# Shaping a minibinder against a Streptomyces immunity protein

The binder covers a target surface made of loops and neighbouring helices, where glycines lie among nonpolar and acidic side chains. The target is an Immunity protein 35 domain-containing protein from Streptomyces, possibly just one domain of it.

Target sequence: MLNRNEAERAAANFLAEASKTWGASSNVRIDHECCFTDQGQFIAPYNHVEFLDHGREEMQLGGNLPVAVDLSTGACRFITLAEADDFMARDLL

Starting binder, 94 residues: GLPPFPGPFPVNGDEESREIFREAAEEIVEALKDYEDEDAKELREAAEEVAEAEDEDDFLEAIKELREVIKDLPAEQRKKYIGLFAAFMMFRPR

The binder's N-terminal loop pairs its backbone with target Glu58, Gln60 and Gly62, while its fourth helix meets target Leu81, Asp85 and Met88. Every structure and binding effect here is computed, not measured. Each round alters the parent sequence, meaning the best design so far.

## 1. Gly7 to Ser, Pro10 to Met

Which word describes the predicted effect on binding of Gly7 to Ser with Pro10 to Met? Decline.

In the parent, Gly7 only grazes the target, while Pro10 rests against target Ser25, Met59 and Leu61. The variant cannot be placed reliably and is dropped. Losing the rigid proline may loosen the loop, though neither substitution is tested alone.

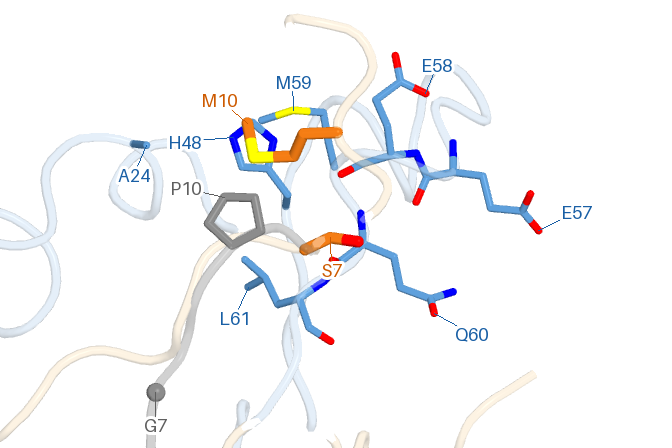
Pro10 to Met and Gly7 to Ser, overlaid on the parent's pose, with old side chains gray, new ones orange and target residues, including Met59 and Leu61, blue. These views use one predicted model apiece and draw its polar contacts as dashes; the text goes by what most predictions agree on, which may be fewer bonds.

## 2. Pro8 to Leu, Ala86 to Val, Arg94 to Leu

What would you expect from Pro8 to Leu, Ala86 to Val and Arg94 to Leu? Expect much weaker binding.

Pro8 nestles among target Trp22, Tyr46, Leu61 and Asn64, Ala86 meets target Leu81, and Arg94 is peripheral. No dependable pose emerges, so the parent stays. Proline rings fit well against aromatic faces, making Pro8 a plausible but unproven source of the loss.

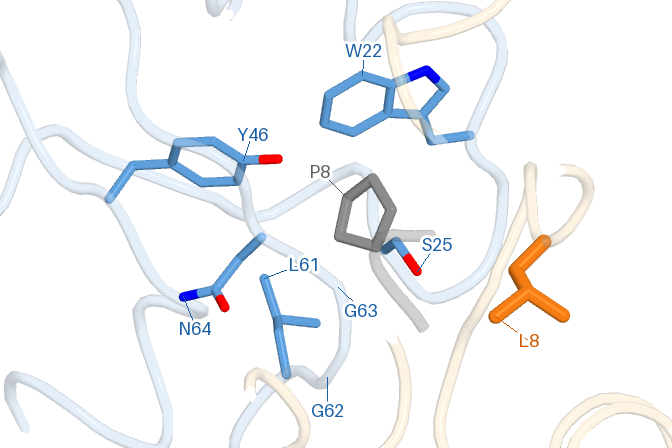
Pro8 to Leu, overlaid on the parent's pose beside target Trp22, Tyr46 and Leu61.

## 3. Pro4 to Tyr, Ala87 to His

With Pro4 to Tyr and Ala87 to His, would the binder hold on more firmly? No, about as firmly as before, the prediction says.

Loop position 4 makes no lasting contact either way. Position 87, in the fourth helix, keeps its hydrogen bond to target Gly63, which uses only backbone atoms. Neither substitution is kept.

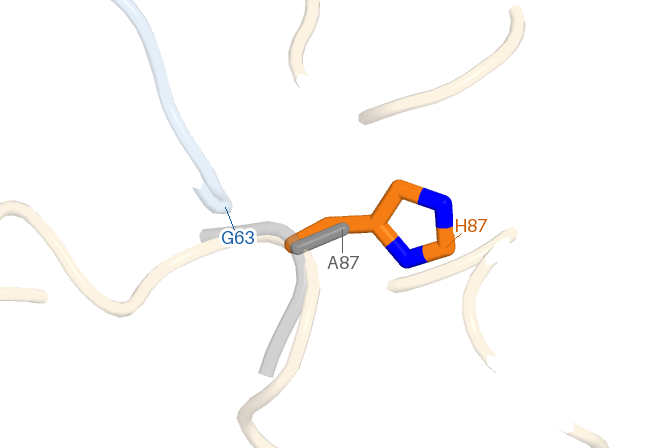
Ala87 to His beside target Gly63.

## 4. Val11 to Lys

What is the predicted consequence of Val11 to Lys? Decline.

Val11 pairs its backbone with target Gln60, whereas the lysine variant has no trustworthy pose and is discarded. A long, charged side chain may fit this closely paired stretch poorly.

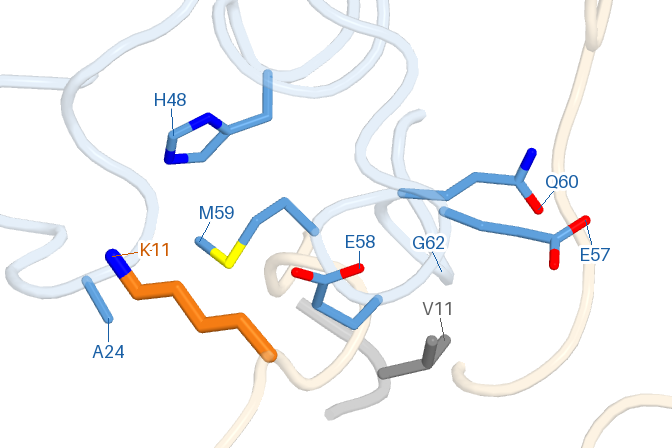
Val11 to Lys, overlaid on the parent's pose near target Glu58, Met59 and Gln60.

## 5. Pro8 to Ala, Val29 to Ile, Ile82 to Glu

What should follow from Pro8 to Ala, Val29 to Ile and Ile82 to Glu? Expect weaker binding, most likely.

The variant's placement is uncertain, so the clues come from the parent, which stays. Alanine would offer target Trp22 and Tyr46 less surface than Pro8 does, and Glu82 would put negative charge beside target Asp85. Either could hurt, while Val29, in the first helix, has no consistent target contact.

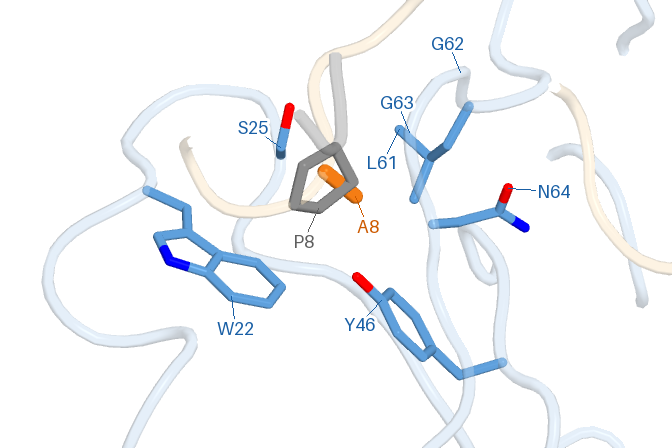
Pro8 to Ala with target Trp22, Tyr46 and Asn64.

## 6. Pro3 to Tyr

Would Pro3 to Tyr give a firmer hold? No, the modelled hold is about the same.

Neither residue settles against the target from this spot near the N-terminus. Binder Ile82 gains contact with target Leu81 without evident benefit, and the parent is retained.

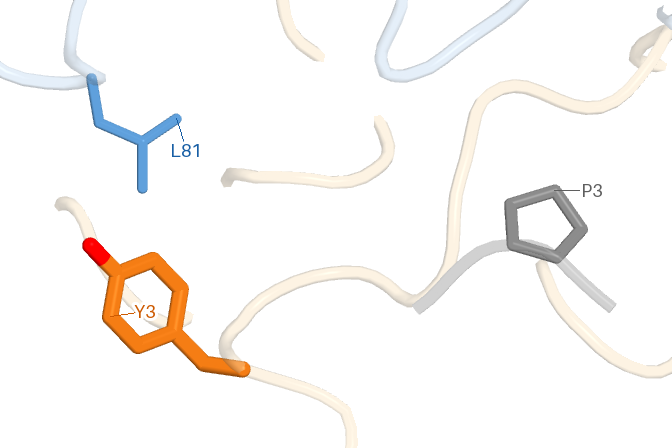
Pro3 to Tyr and target Leu81, with the old binder overlaid on the new pose.

## 7. Gly1 to His, Lys64 to Arg

What binding change is predicted for Gly1 to His with Lys64 to Arg? None.

Position 1 remains unengaged. In the third helix, arginine preserves lysine's salt bridge to target Glu57, suggesting that either positive side chain serves. The parent sequence stands.

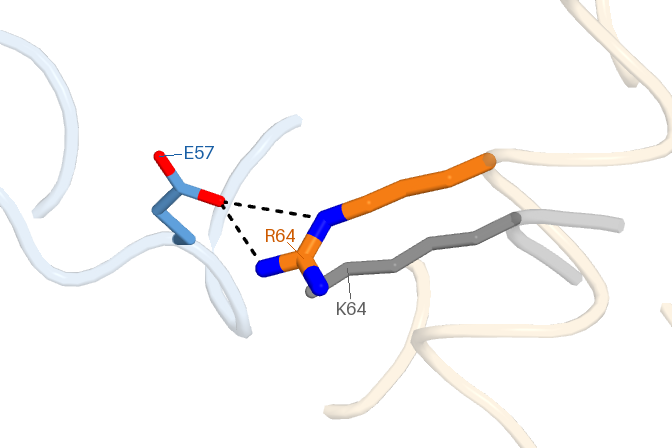
Lys64 to Arg beside target Glu57.

## 8. Phe9 to Ile, Gly13 to Lys

What would you expect of Phe9 to Ile with Gly13 to Lys? Expect much stronger binding.

Position 9 keeps its backbone hydrogen bond to target Gly62. Where Gly13 hardly reached the target, Lys13 lies against Ala24 and Met59 and pairs its backbone with Glu58. Elsewhere, binder Val11, Lys71 and Ile82 gain packing contacts.

Lysine's long hydrocarbon stem plausibly extends the loop's grip, although Ile9 may contribute too. Both substitutions enter the parent sequence.

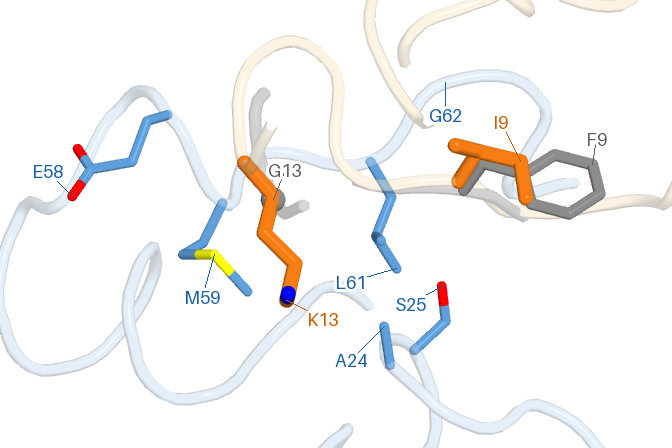
Phe9 to Ile and Gly13 to Lys with target Ala24, Glu58, Met59 and Gly62.

## 9. Gly7 to His

Would the binder hold more firmly with Gly7 to His? Yes, more firmly, according to the prediction.

Glycine merely brushes target Gly62, but histidine reaches target Trp22. Adding a ring against that broad aromatic side chain probably explains the gain. His7 is carried forward.

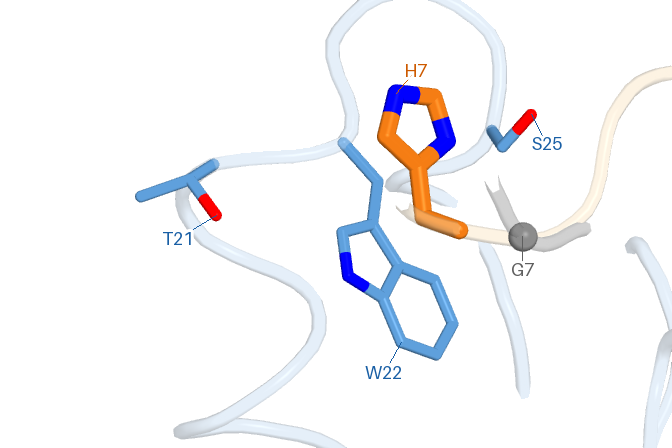
Gly7 to His near target Thr21, Trp22 and Ser25.

## 10. Pro10 to Arg, Val11 to Lys

How would you sum up the predicted effect of Pro10 to Arg with Val11 to Lys? Steep decline.

Arg10 contacts target Glu58 and Met59 but gives up Leu61, and Lys11 loses valine's hydrogen bond and packing with target Gln60. The pose shifts, taking binder His7 and Pro8 off target Trp22. Positive charge near an acidic patch apparently cannot make up for a disturbed loop, and both substitutions are dropped.

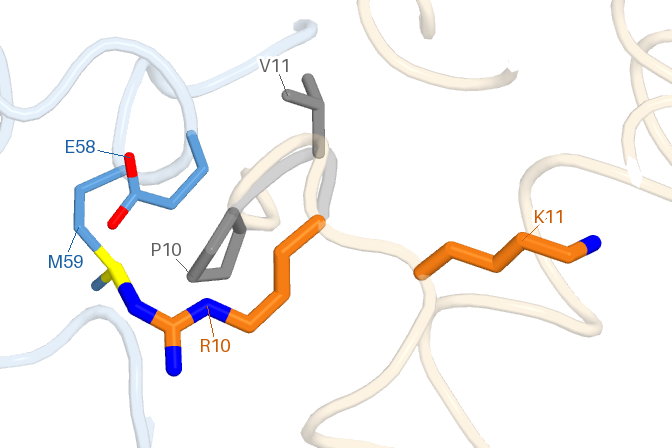
Pro10 to Arg and Val11 to Lys by target Glu58 and Met59, with the old binder overlaid on the new pose.

## 11. His7 to Leu, Pro8 to Asn

What is likely with His7 to Leu and Pro8 to Asn? Expect weaker binding.

Position 7 trades target Trp22 for a backbone bond to Gly63. Asn8 keeps most of proline's contacts, loses target Asn64, and adds hydrogen bonds to target Tyr46 and Gly62. Such bonds must compete with water and may not repay the loss of two rings. The parent stays.

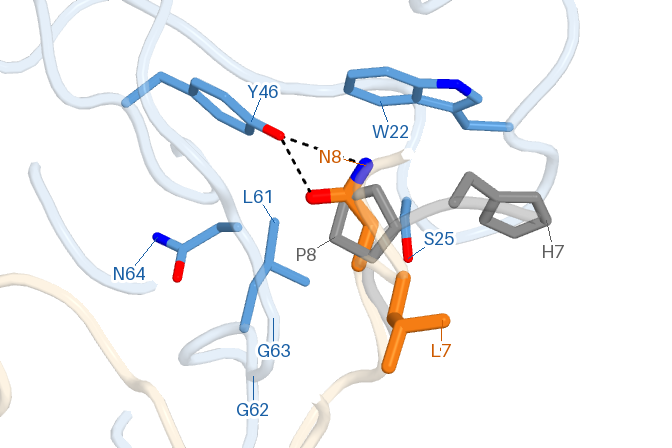
Pro8 to Asn and His7 to Leu with target Trp22, Tyr46 and Gly63.

## 12. Arg78 to Leu

Would Arg78 to Leu tighten the hold? No, the binder is predicted to hold less firmly.

From the fourth helix, Arg78 forms a salt bridge with target Asp85 and leans on Met88. Leucine only rests against Asp85, probably leaving that charge less well compensated. Arginine is retained.

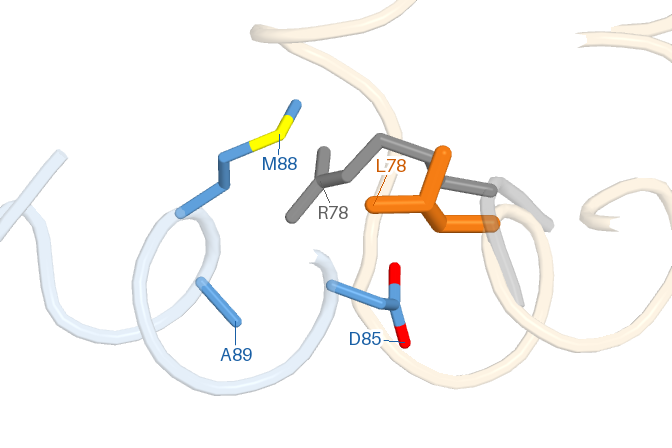
Arg78 to Leu beside target Asp85 and Met88.

## 13. Phe5 to Leu, Val11 to Ala, Lys13 to Arg

Which word fits the predicted effect of Phe5 to Leu, Val11 to Ala and Lys13 to Arg? Improvement.

Local contacts do not explain it: position 5 stays marginal, Ala11 keeps only the backbone bond to target Gln60, and Arg13 repeats lysine's contacts. Elsewhere, binder Leu60 and Arg67 gain contact with target Glu57 and Met88 respectively, while the fourth helix loses its backbone bonds to target Gly63. All three substitutions are kept, though none can be credited alone.

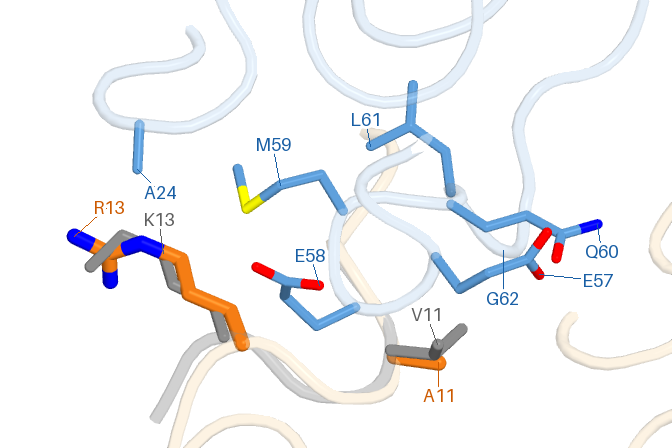
Lys13 to Arg and Val11 to Ala with target Ala24, Glu58, Met59 and Gln60.

## 14. Pro8 to Thr, Met90 to Leu

What would you anticipate from Pro8 to Thr with Met90 to Leu? Expect far weaker binding.

In this parent, Pro8 sits against target Trp22 and Tyr46, and Met90, in the binder's tail, lies against target Asn64, Leu65, Pro66 and Leu93. Branched replacements could disturb either site, but the variant gives no reliable pose to inspect. It is set aside.

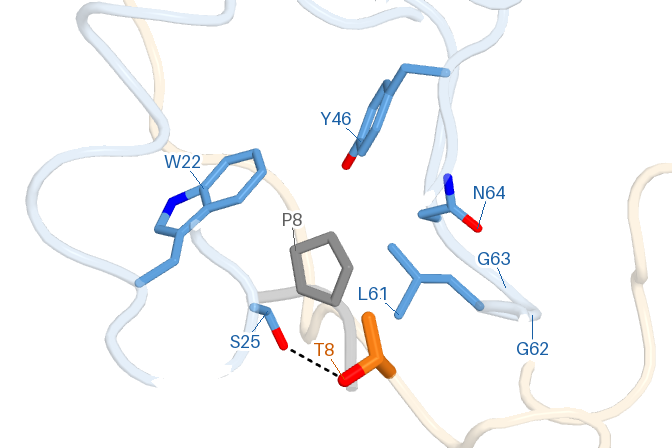
Pro8 to Thr among target Trp22, Tyr46 and Leu61.

## 15. Met89 to Phe

Given Met89 to Phe, would the binder grip more firmly? No, far less firmly in the prediction.

Met89 ends the fourth helix against target Ala84 and Asp85. Phenylalanine touches target Leu81, Ala84 and Met88 and makes a backbone bond to Gly63. However, binder Arg67 loses target Met88 and Leu93, and binder Lys71 loses its salt bridge to target Asp91. The bulky ring seems to win local contacts at the expense of others, so methionine stays.

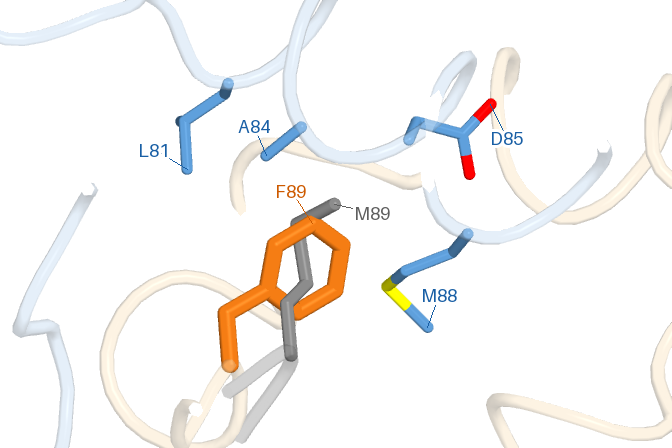
Met89 to Phe with target Leu81, Ala84, Asp85 and Met88.

## 16. Pro10 to Val

Put briefly, what is the predicted consequence of Pro10 to Val? Sharp decline.

Valine keeps contact with target Met59 but loses Leu61, and binder Arg13 lets go of target Glu58 and Met59. Because this substitution comes alone, it suggests that proline both packs here and shapes the loop beyond it. Pro10 remains.

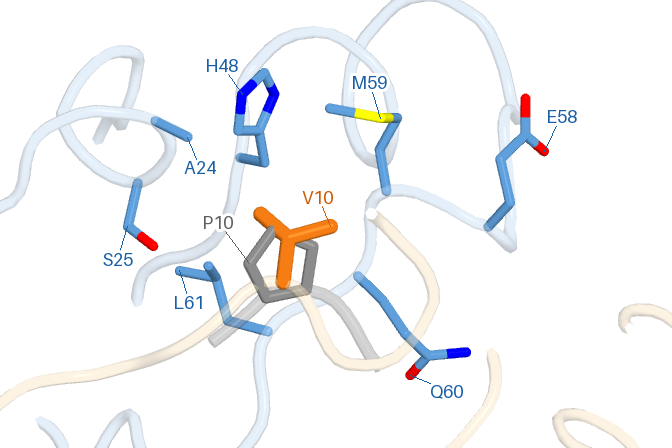
Pro10 to Val near target Glu58, Met59 and Leu61.

## What this target wants from a binder

The best design comes from round 13 and is predicted to bind far better than the start. It carries Leu5, His7, Ile9, Ala11 and Arg13.

Final sequence: GLPPLPHPIPANRDEESREIFREAAEEIVEALKDYEDEDAKELREAAEEVAEAEDEDDFLEAIKELREVIKDLPAEQRKKYIGLFAAFMMFRPR

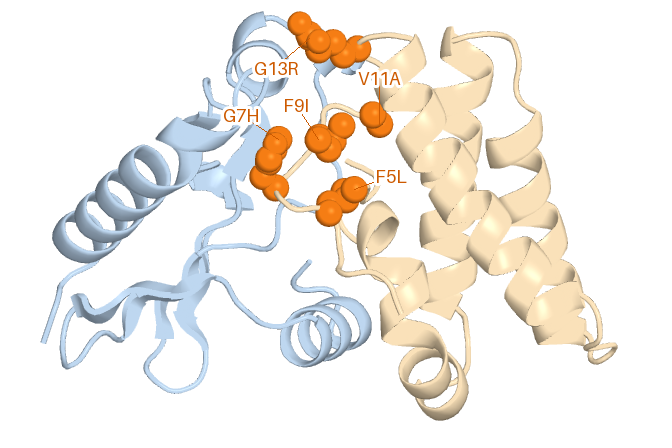
The final complex, with the target pale blue, the binder pale orange and side chains that differ from the start as orange spheres.

The predictions favor a binder loop whose backbone pairs with target Glu58, Gln60 and Gly62. Within it, they favor histidine at 7 against target Trp22, proline at 8 against Trp22 and Tyr46, and proline at 10 against Met59 and Leu61. The better designs also have compact valine or alanine at 11 and long lysine or arginine at 13. Evidence for positions 8 and 13 comes only from combined substitutions.

Beyond the loop, the favored design sets positive side chains at 64, 71 and 78 opposite target Glu57, Asp91 and Asp85 respectively, and keeps flexible methionines at 89 and 90. The predictions argue against replacing either interface proline, and against lysine at 11, leucine at 78 or phenylalanine at 89.